The surface covered by this nanobody ran from the edge of a strand, through a loop and along one face of a short helix, with a neighboring loop beside it. It belonged to ferrous iron transport protein A from Cyanophyceae.

The target sequence was: MVLLSSVQPGTSGVITALATDDPAMINRLLALGISPGNRIYLEQRFPAYIIRMGQSRASLDQAIANTIYIQPS

The starting nanobody was: QVQLVESGGGLVQAGGSLRLSCAASESSSSIILAGWFRQAPGPEREFVATIDWKRGRTYYRNSVKGRFTISRDNAKNTVYLQMNNMKPEDTAVYYCAALVPGRKGPPIAILYWGQGTQVTVSS

Predicted structure:
């Protein structure tokens, strides 16, 4: 598994784990739909991470992108 | 390794109440968060409510605030979801979930799922 912040735009994968044990950060990720088992697509890395999950898009800063492990597929 | 077992699902009329329970196999000291997700027809599981296992702070999806209450019993290693004033849009399979810290290396949270329990709200 690799961090979302380390992959190139156009990468799809499955979220495998969250790189944090802070309950507040975890709940922030969950509220965005970022939970293990969900598929994620990286649309853009710069100037912010733009991700797509199902029908939603979200903008992430690098600190948040560093909390998301994926298995590219 | 955490095993989660849900119970309490079923059929309820709109406006009614239902209480879900989820027993966890791992001790309360290893759980970061426990909570409930739900899946209506479709591929996505949506967040419903979580509770900070150690401190008891609760988090809710906006559409359930004021109607649903999450709680836990640390001695029984069990999390509960009290669902009041239920609506047809609450119909879903409800999954218990627990986030547990990884045992080594950088901070990591691993999510474990229960088997799911069907909740149906008739109009």
């Amino acid at each position: 598994m690799v961090l979302l912040s380390s992959v190139q735009p156009g990468t799809s994968g499955v979220i495998t784990a969250l790189a944090t044990d802070d309950p507040a950060m975890i709940n922030r990720l969950l509220a965005l739909g970022i939970s293990p088992g969900n598929r994620i697509y990286l649309e853009q890395r710069f100037p912010a991470y733009i991700i797509r999950m199902g029908q939603s898009r979200a903008s992430l800063d690098q600190a948040i992108a560093n909390t998301i492990y994926i298995q590219p597929s | 390794q955490v095993q989660l077992v849900e119970s309490g699902g079923g059929l309820v009329q709109a406006g009614g109440s239902l209480r879900l329970s989820c027993a966890a196999s791992e001790s309360s000291s290893s759980i970061i968060l426990a909570g409930w997700f739900r899946q209506a027809p479709g591929p996505e599981r949506e967040f419903v409510a979580t509770i900070d296992w150690k401190r008891g702070r609760t988090y809710y999806r906006n559409s359930v605030k004021g109607r649903f209450t999450i709680s836990r019993d640390n001695a029984k290693n069990t999390v509960y979801l009290q669902m009041n004033n239920m609506k047809p849009e609450d119909t879903a399979v409800y999954y218990c979930a627990a986030l547990v810290p990884g045992r080594k290396g950088p901070p990591i949270a691993i999510l474990y799922w229960g088997q799911g329990t069907q909740v149906t709200v008739s109009s």

All structures and effects came from computational modelling of the interface, with no experiment behind them. Residues were numbered sequentially along each chain, without an antibody numbering scheme.

At the start, the binder's CDR3 lay along the target's strand edge and loop, making backbone hydrogen bonds to Leu18 and Thr20. Side chains from all three CDRs and the framework met the target's helix at Pro23, Ile26, Asn27 and Leu30. Each mutant was built on the current lead, initially this starting design, and compared with it.

Y59K was predicted to be severely damaging. In CDR2, the binder's Tyr59 had rested against Asn27 on the target's helix, and with lysine there the complex could not be modelled reliably. A flat ring had given way to a flexible, charged chain, but no dependable structure showed whether that was the cause.

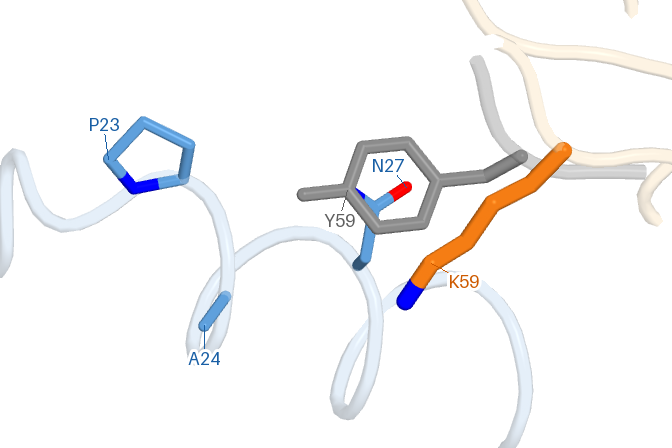
Y59K near the target's Pro23, Ala24 and Asn27, with the old side chain in gray, the new one in orange and target residues in blue. Each close-up shows one of several predicted models, with close polar atoms joined by dashes; the description keeps to bonds found in a majority of the models.

With L111R, predicted affinity hardly moved. Leu111 in CDR3 had touched the target's Pro36, whereas arginine found no lasting partner, and the binder's Ile108 also lost touch with the target's Ala17. These contacts seemed dispensable here, but the starting design remained the lead.

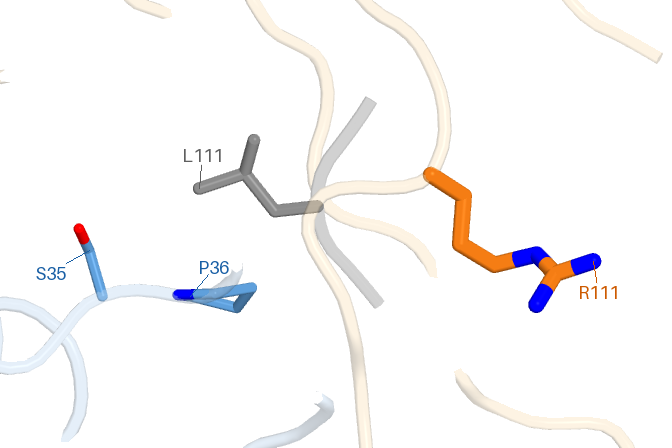
L111R beside the target's Ser35 and Pro36.

L33F/P107G was expected to be a much weaker binder. Leu33 in CDR1 had sat against the target's Pro23 and Ile26, while Pro107 in CDR3 had touched Thr20 and Asp21 and formed a backbone hydrogen bond with Thr20. The mutant had no trustworthy placement. A bulky ring might have crowded the helix, or glycine might have loosened CDR3, but the pair could not tell these apart.

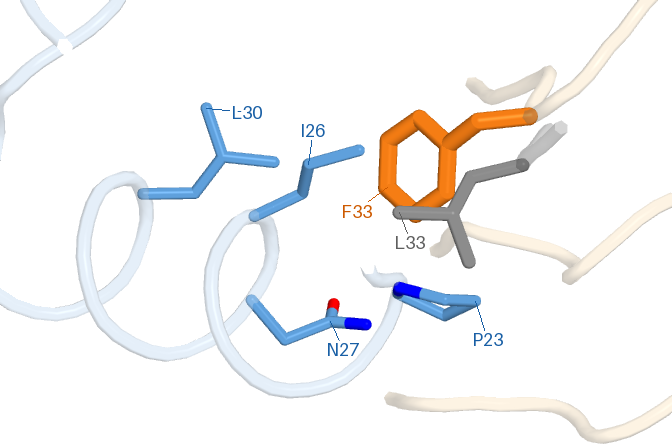
L33F with the target's Pro23, Ile26, Asn27 and Leu30.

Y59R/L99I was predicted to be tolerated, without displacing the lead. The binder's Arg59 still lay against the target's Asn27, and Ile99 in CDR3 met the target's Ile26 as leucine had. Elsewhere, the binder's Ala109 reached Ile26, while its Asp52 and Pro107 lost contact with Pro23 and Asp21, respectively. Positive charge at position 59 was therefore acceptable, at least alongside Ile99.

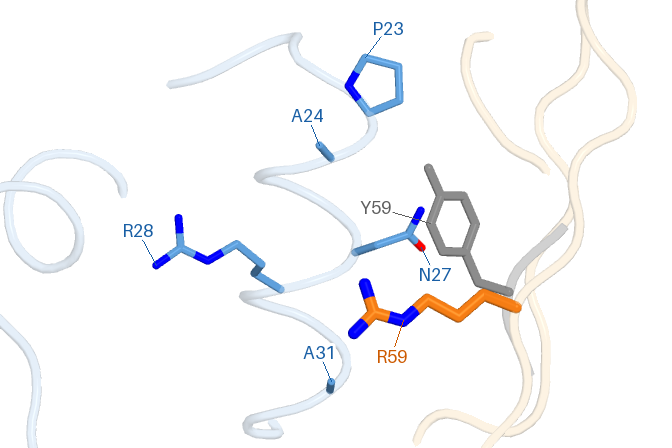
Y59R near the target's Pro23, Ala24, Asn27, Arg28 and Ala31.

The modelled interface deteriorated with Y59T. Replacing the tyrosine that lay on the target's Asn27 with a short, branched side chain left the binding arrangement uncertain, so there were no new contacts to explain the decline.

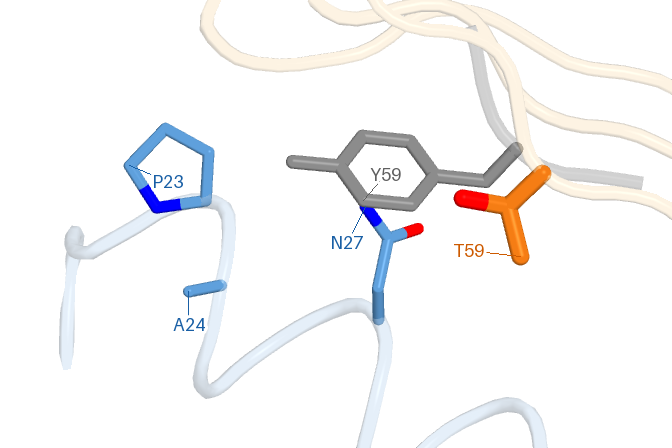
Y59T near the target's Pro23, Ala24 and Asn27.

I32L raised predicted affinity and became the current lead. Ile32 in CDR1 had touched the target's Asp21, Pro23 and Ile26, yet leucine kept only the contact with Asp21, so added contact could not account for the gain. Perhaps moving the side chain's branch away from the backbone let CDR1 settle more comfortably.

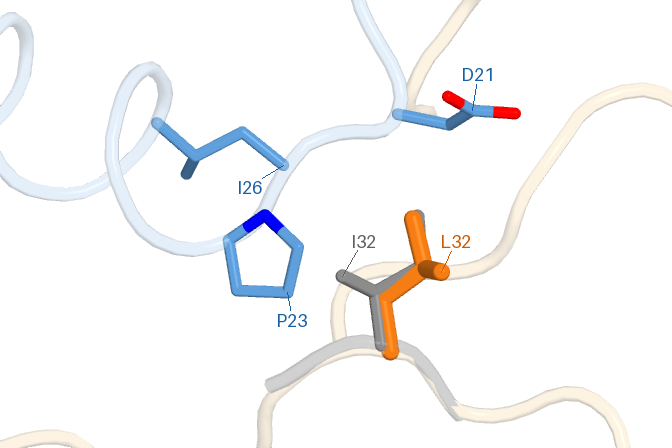
I32L with the target's Asp21, Pro23 and Ile26.

L32H/D52N was predicted to destabilize the complex greatly. The binder's Leu32 had lain against the target's Asp21, and Asp52 in CDR2 against Pro23, but the mutant could not be positioned with confidence. A polar ring had been introduced and a negative charge removed together, so neither could be blamed alone.

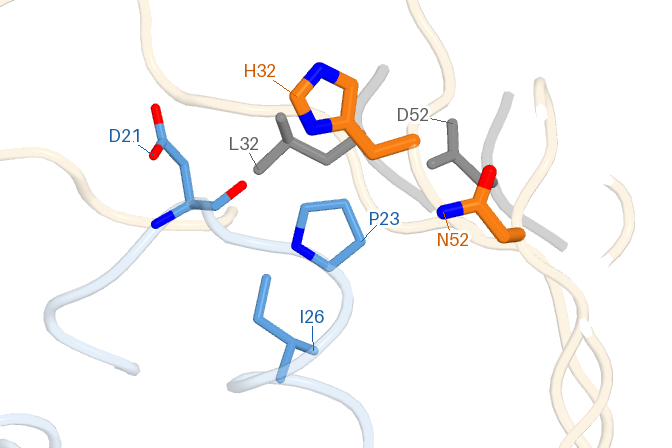
L32H/D52N with the target's Asp21, Pro23 and Ile26.

L111I was predicted to be advantageous and joined Leu32 in the current lead. Isoleucine kept leucine's contact with the target's Pro36, and the binder's Ala109 now reached the target's Ile26. Side chains that branch next to the backbone favor an extended chain, which may have helped seat this stretch of CDR3.

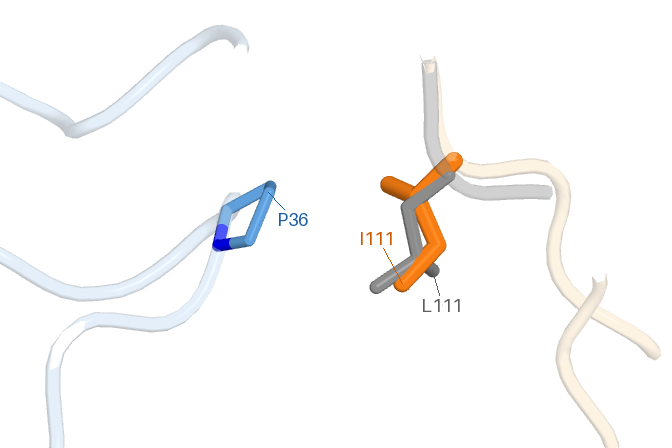
L111I beside the target's Pro36.

Predicted affinity fell sharply with T50Q. Thr50 in CDR2 had formed a hydrogen bond with the target's Asn27, and glutamine did too. However, the binder lost the packing of Tyr59 on Asn27, along with backbone hydrogen bonds from its Arg45 to the target's Asn38 and from its Pro107 to Thr20. The longer side chain probably preserved its own bond at the expense of the wider fit.

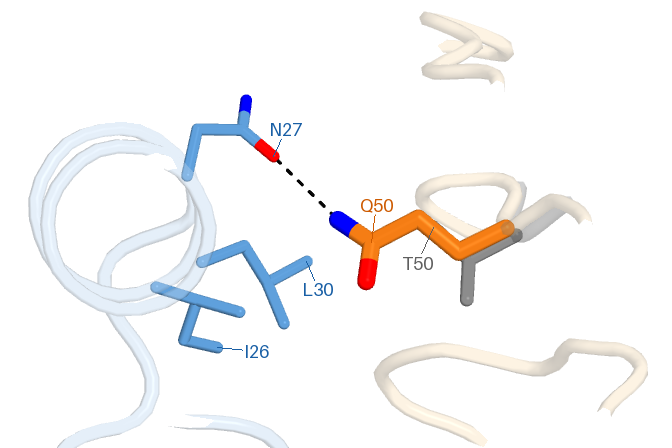
T50Q with the target's Ile26, Asn27 and Leu30, the old binder laid onto the new pose.

Y59S left the modelled interface about as good as before and was not carried forward. Serine only grazed the target's Asn27, suggesting that tyrosine's packing there was not essential. The contacts did not explain why serine and arginine had been accepted when their chemical relatives, threonine and lysine, had not.

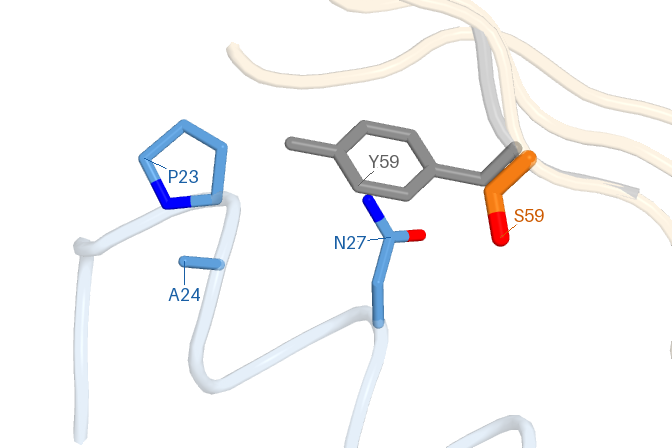
Y59S near the target's Pro23, Ala24 and Asn27.

I110Y/I111T was expected to be a stronger binder and became the current lead. Ile110 in CDR3 had made no consistent contact, whereas tyrosine lay against Ala17 on the target's strand, and Thr111 stayed on the target's Pro36. The binder's Trp113 also reached Pro36, and its Leu99 gained a contact with Ile26 as Ala109 lost one. A broad ring could plausibly cover the small alanine, while threonine retained isoleucine's branching, but the benefit could be assigned only to the pair.

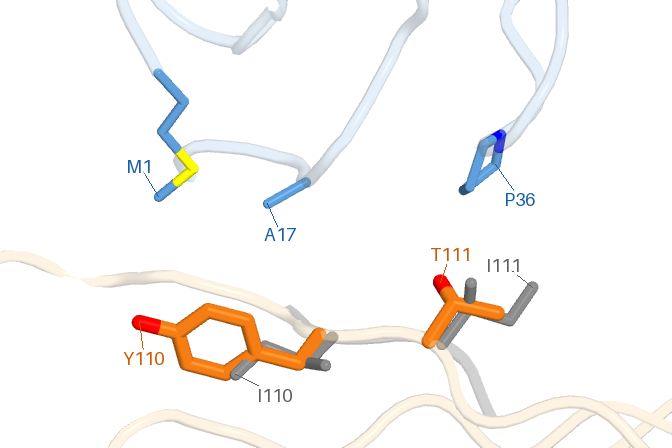
I110Y/I111T with the target's Met1, Ala17 and Pro36.

L33M/Y110W was predicted to be highly damaging. The binder's Leu33 had rested on the target's Pro23 and Ile26, and its Tyr110 on Ala17. With a longer chain at one site and a larger ring at the other, no reliable complex emerged. Either might have overfilled its space.

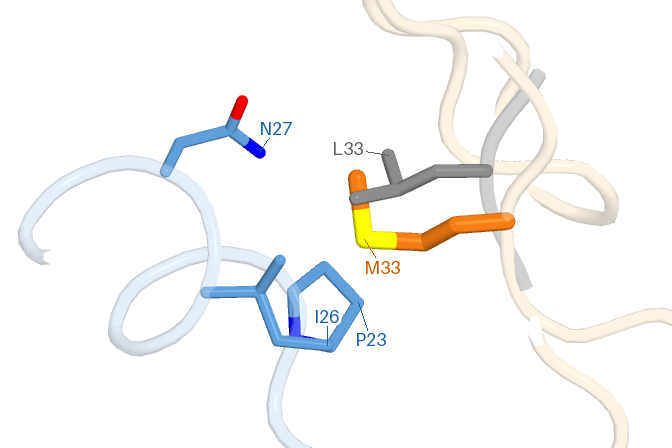
L33M with the target's Pro23, Ile26 and Asn27.

The modelled interface also deteriorated badly with L33D, which left the binder without a convincing position on the target. Leucine had covered the nonpolar Pro23 and Ile26 of the target's helix. Aspartate would offer them little hydrophobic surface and would probably bury a charge, close to the target's own acidic Asp21.

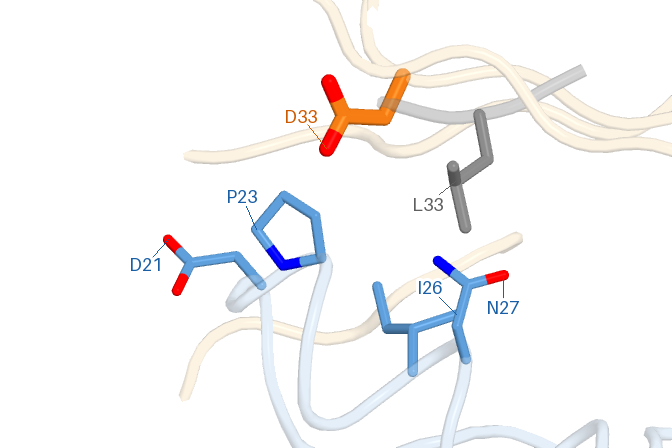
L33D with the target's Asp21, Pro23, Ile26 and Asn27.

P107K made little difference to predicted affinity, and the lead stood. Like proline, the binder's Lys107 packed against the target's Thr20 and kept the backbone hydrogen bond to it. Lysine also touched Asp21, though the opposite charges brought no evident benefit. What mattered here seemed to be the backbone, which both residues could supply.

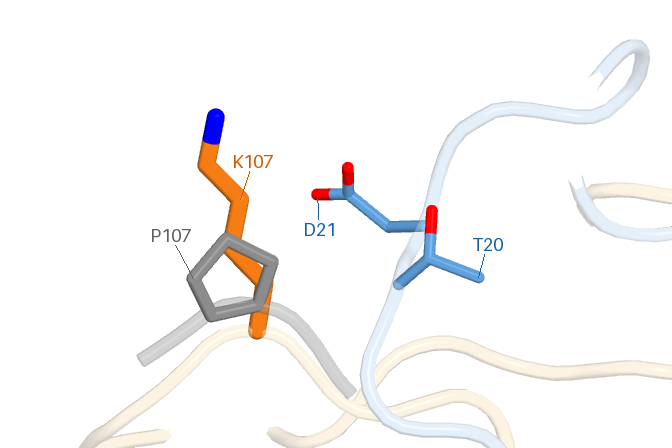
P107K beside the target's Thr20 and Asp21.

L33F, this time alone, was predicted to destabilize the complex severely. Once again the binder could not be placed reliably after its leucine on the target's Pro23 and Ile26 became phenylalanine. Since both are hydrophobic, size or shape was the likely problem. This mutation might also have been enough to undo L33F/P107G, leaving the glycine's effect unknown.

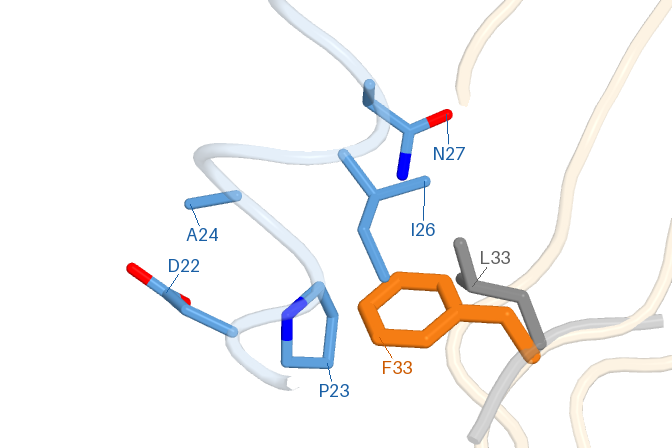
L33F with the target's Asp22, Pro23, Ala24, Ile26 and Asn27, the mutant laid onto the earlier design's pose.

L33V was predicted to be tolerated, though it did not replace the lead. Valine preserved leucine's contacts with the target's Pro23 and Ile26, and the binder's neighboring Leu32 now touched Ile26 as well. Taken with phenylalanine and aspartate, this suggested a snug site suited to a compact aliphatic side chain.

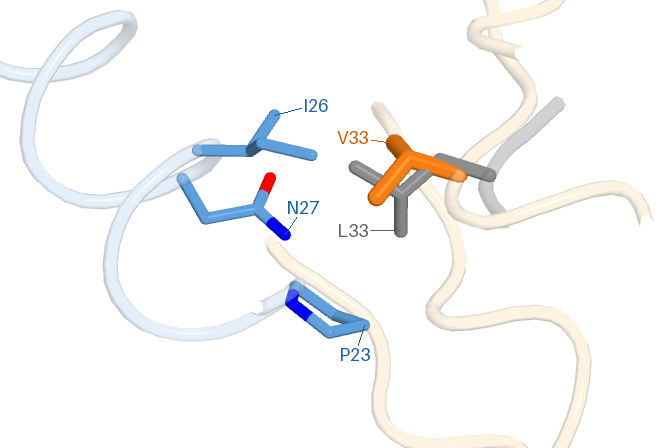
L33V with the target's Pro23, Ile26 and Asn27.

D52G was expected to bind about as well as the current lead, which was retained. The binder's Asp52 had touched the target's Pro23, while glycine made no persistent contact. Neither that packing nor the negative charge appeared to contribute much.

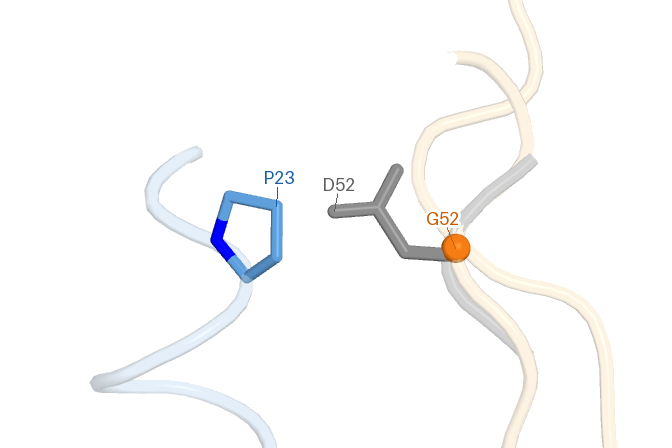
D52G beside the target's Pro23.

With D52I, predicted affinity fell steeply. Isoleucine touched the target's Pro23 as aspartate had, but the binder shifted. Its Leu33 came away from the target's Ile26, its Phe47 from Leu30, and its Pro107 no longer packed on Thr20. Because removing the side chain had been harmless, the likely trouble was branched bulk pushing the partners out of register.

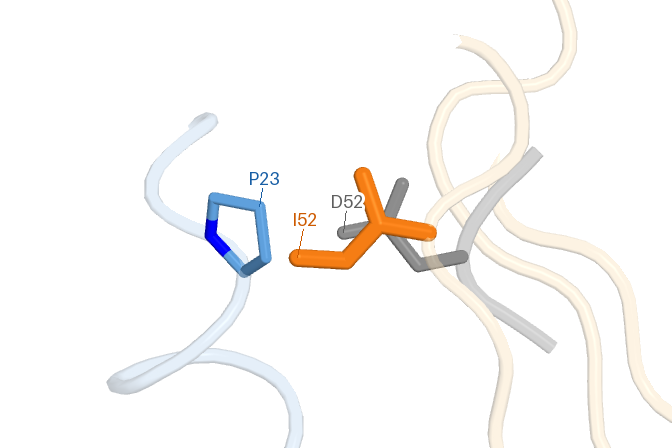
D52I beside the target's Pro23.

The best design overall was thus the lead reached with I110Y/I111T, which differed from the start by I32L/I110Y/L111T. It was expected to be a much stronger binder than the starting nanobody, and its interface was modelled with confidence.

Its sequence was: QVQLVESGGGLVQAGGSLRLSCAASESSSSILLAGWFRQAPGPEREFVATIDWKRGRTYYRNSVKGRFTISRDNAKNTVYLQMNNMKPEDTAVYYCAALVPGRKGPPIAYTYWGQGTQVTVSS

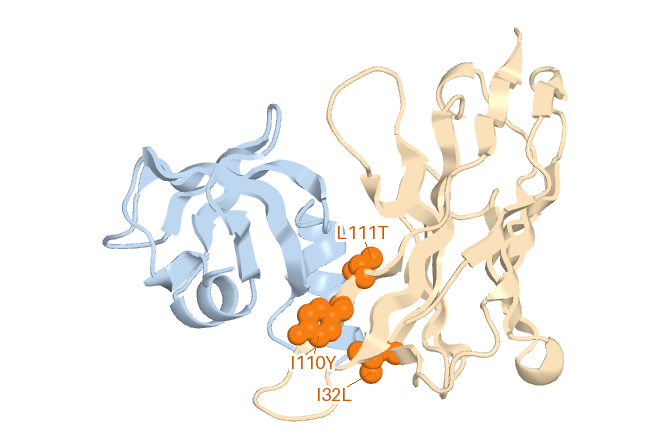
The whole final complex, with the target in pale blue, the binder in pale orange and side chains that differ from the start as orange spheres.

Taken together, the predictions favored a close fit to the target's helix. That meant a compact aliphatic residue, leucine or valine, at binder position 33 against Pro23 and Ile26, and a short hydrogen-bonding threonine at 50 facing Asn27. Leucine was preferred to isoleucine at 32, beside the target's Asp21. The binder's Leu99 covered the target's Ile26, its framework Phe37 and Phe47 covered Leu30, and its Glu44 and Arg45 formed hydrogen bonds with Asn38, although of these only Leu99 was varied.

Along the strand edge, the favored designs kept backbone hydrogen bonds from binder positions 107 and 109 to the target's Thr20 and Leu18, with proline or lysine serving at 107. Beside them, the binder's Ile108 lay on the target's Ala17 and Tyr69. The best modelled combination added Tyr110 over Ala17 and a branched threonine at 111, next to Trp113 on the target's Pro36.

The predictions argued against an aromatic ring or a negative charge at binder position 33, a longer side chain at 50 and branched bulk at 52. At 59 they disfavored lysine and threonine without offering a simple rule. Around this helix, keeping a local contact was not enough if the new side chain disturbed the rest of the modelled interface.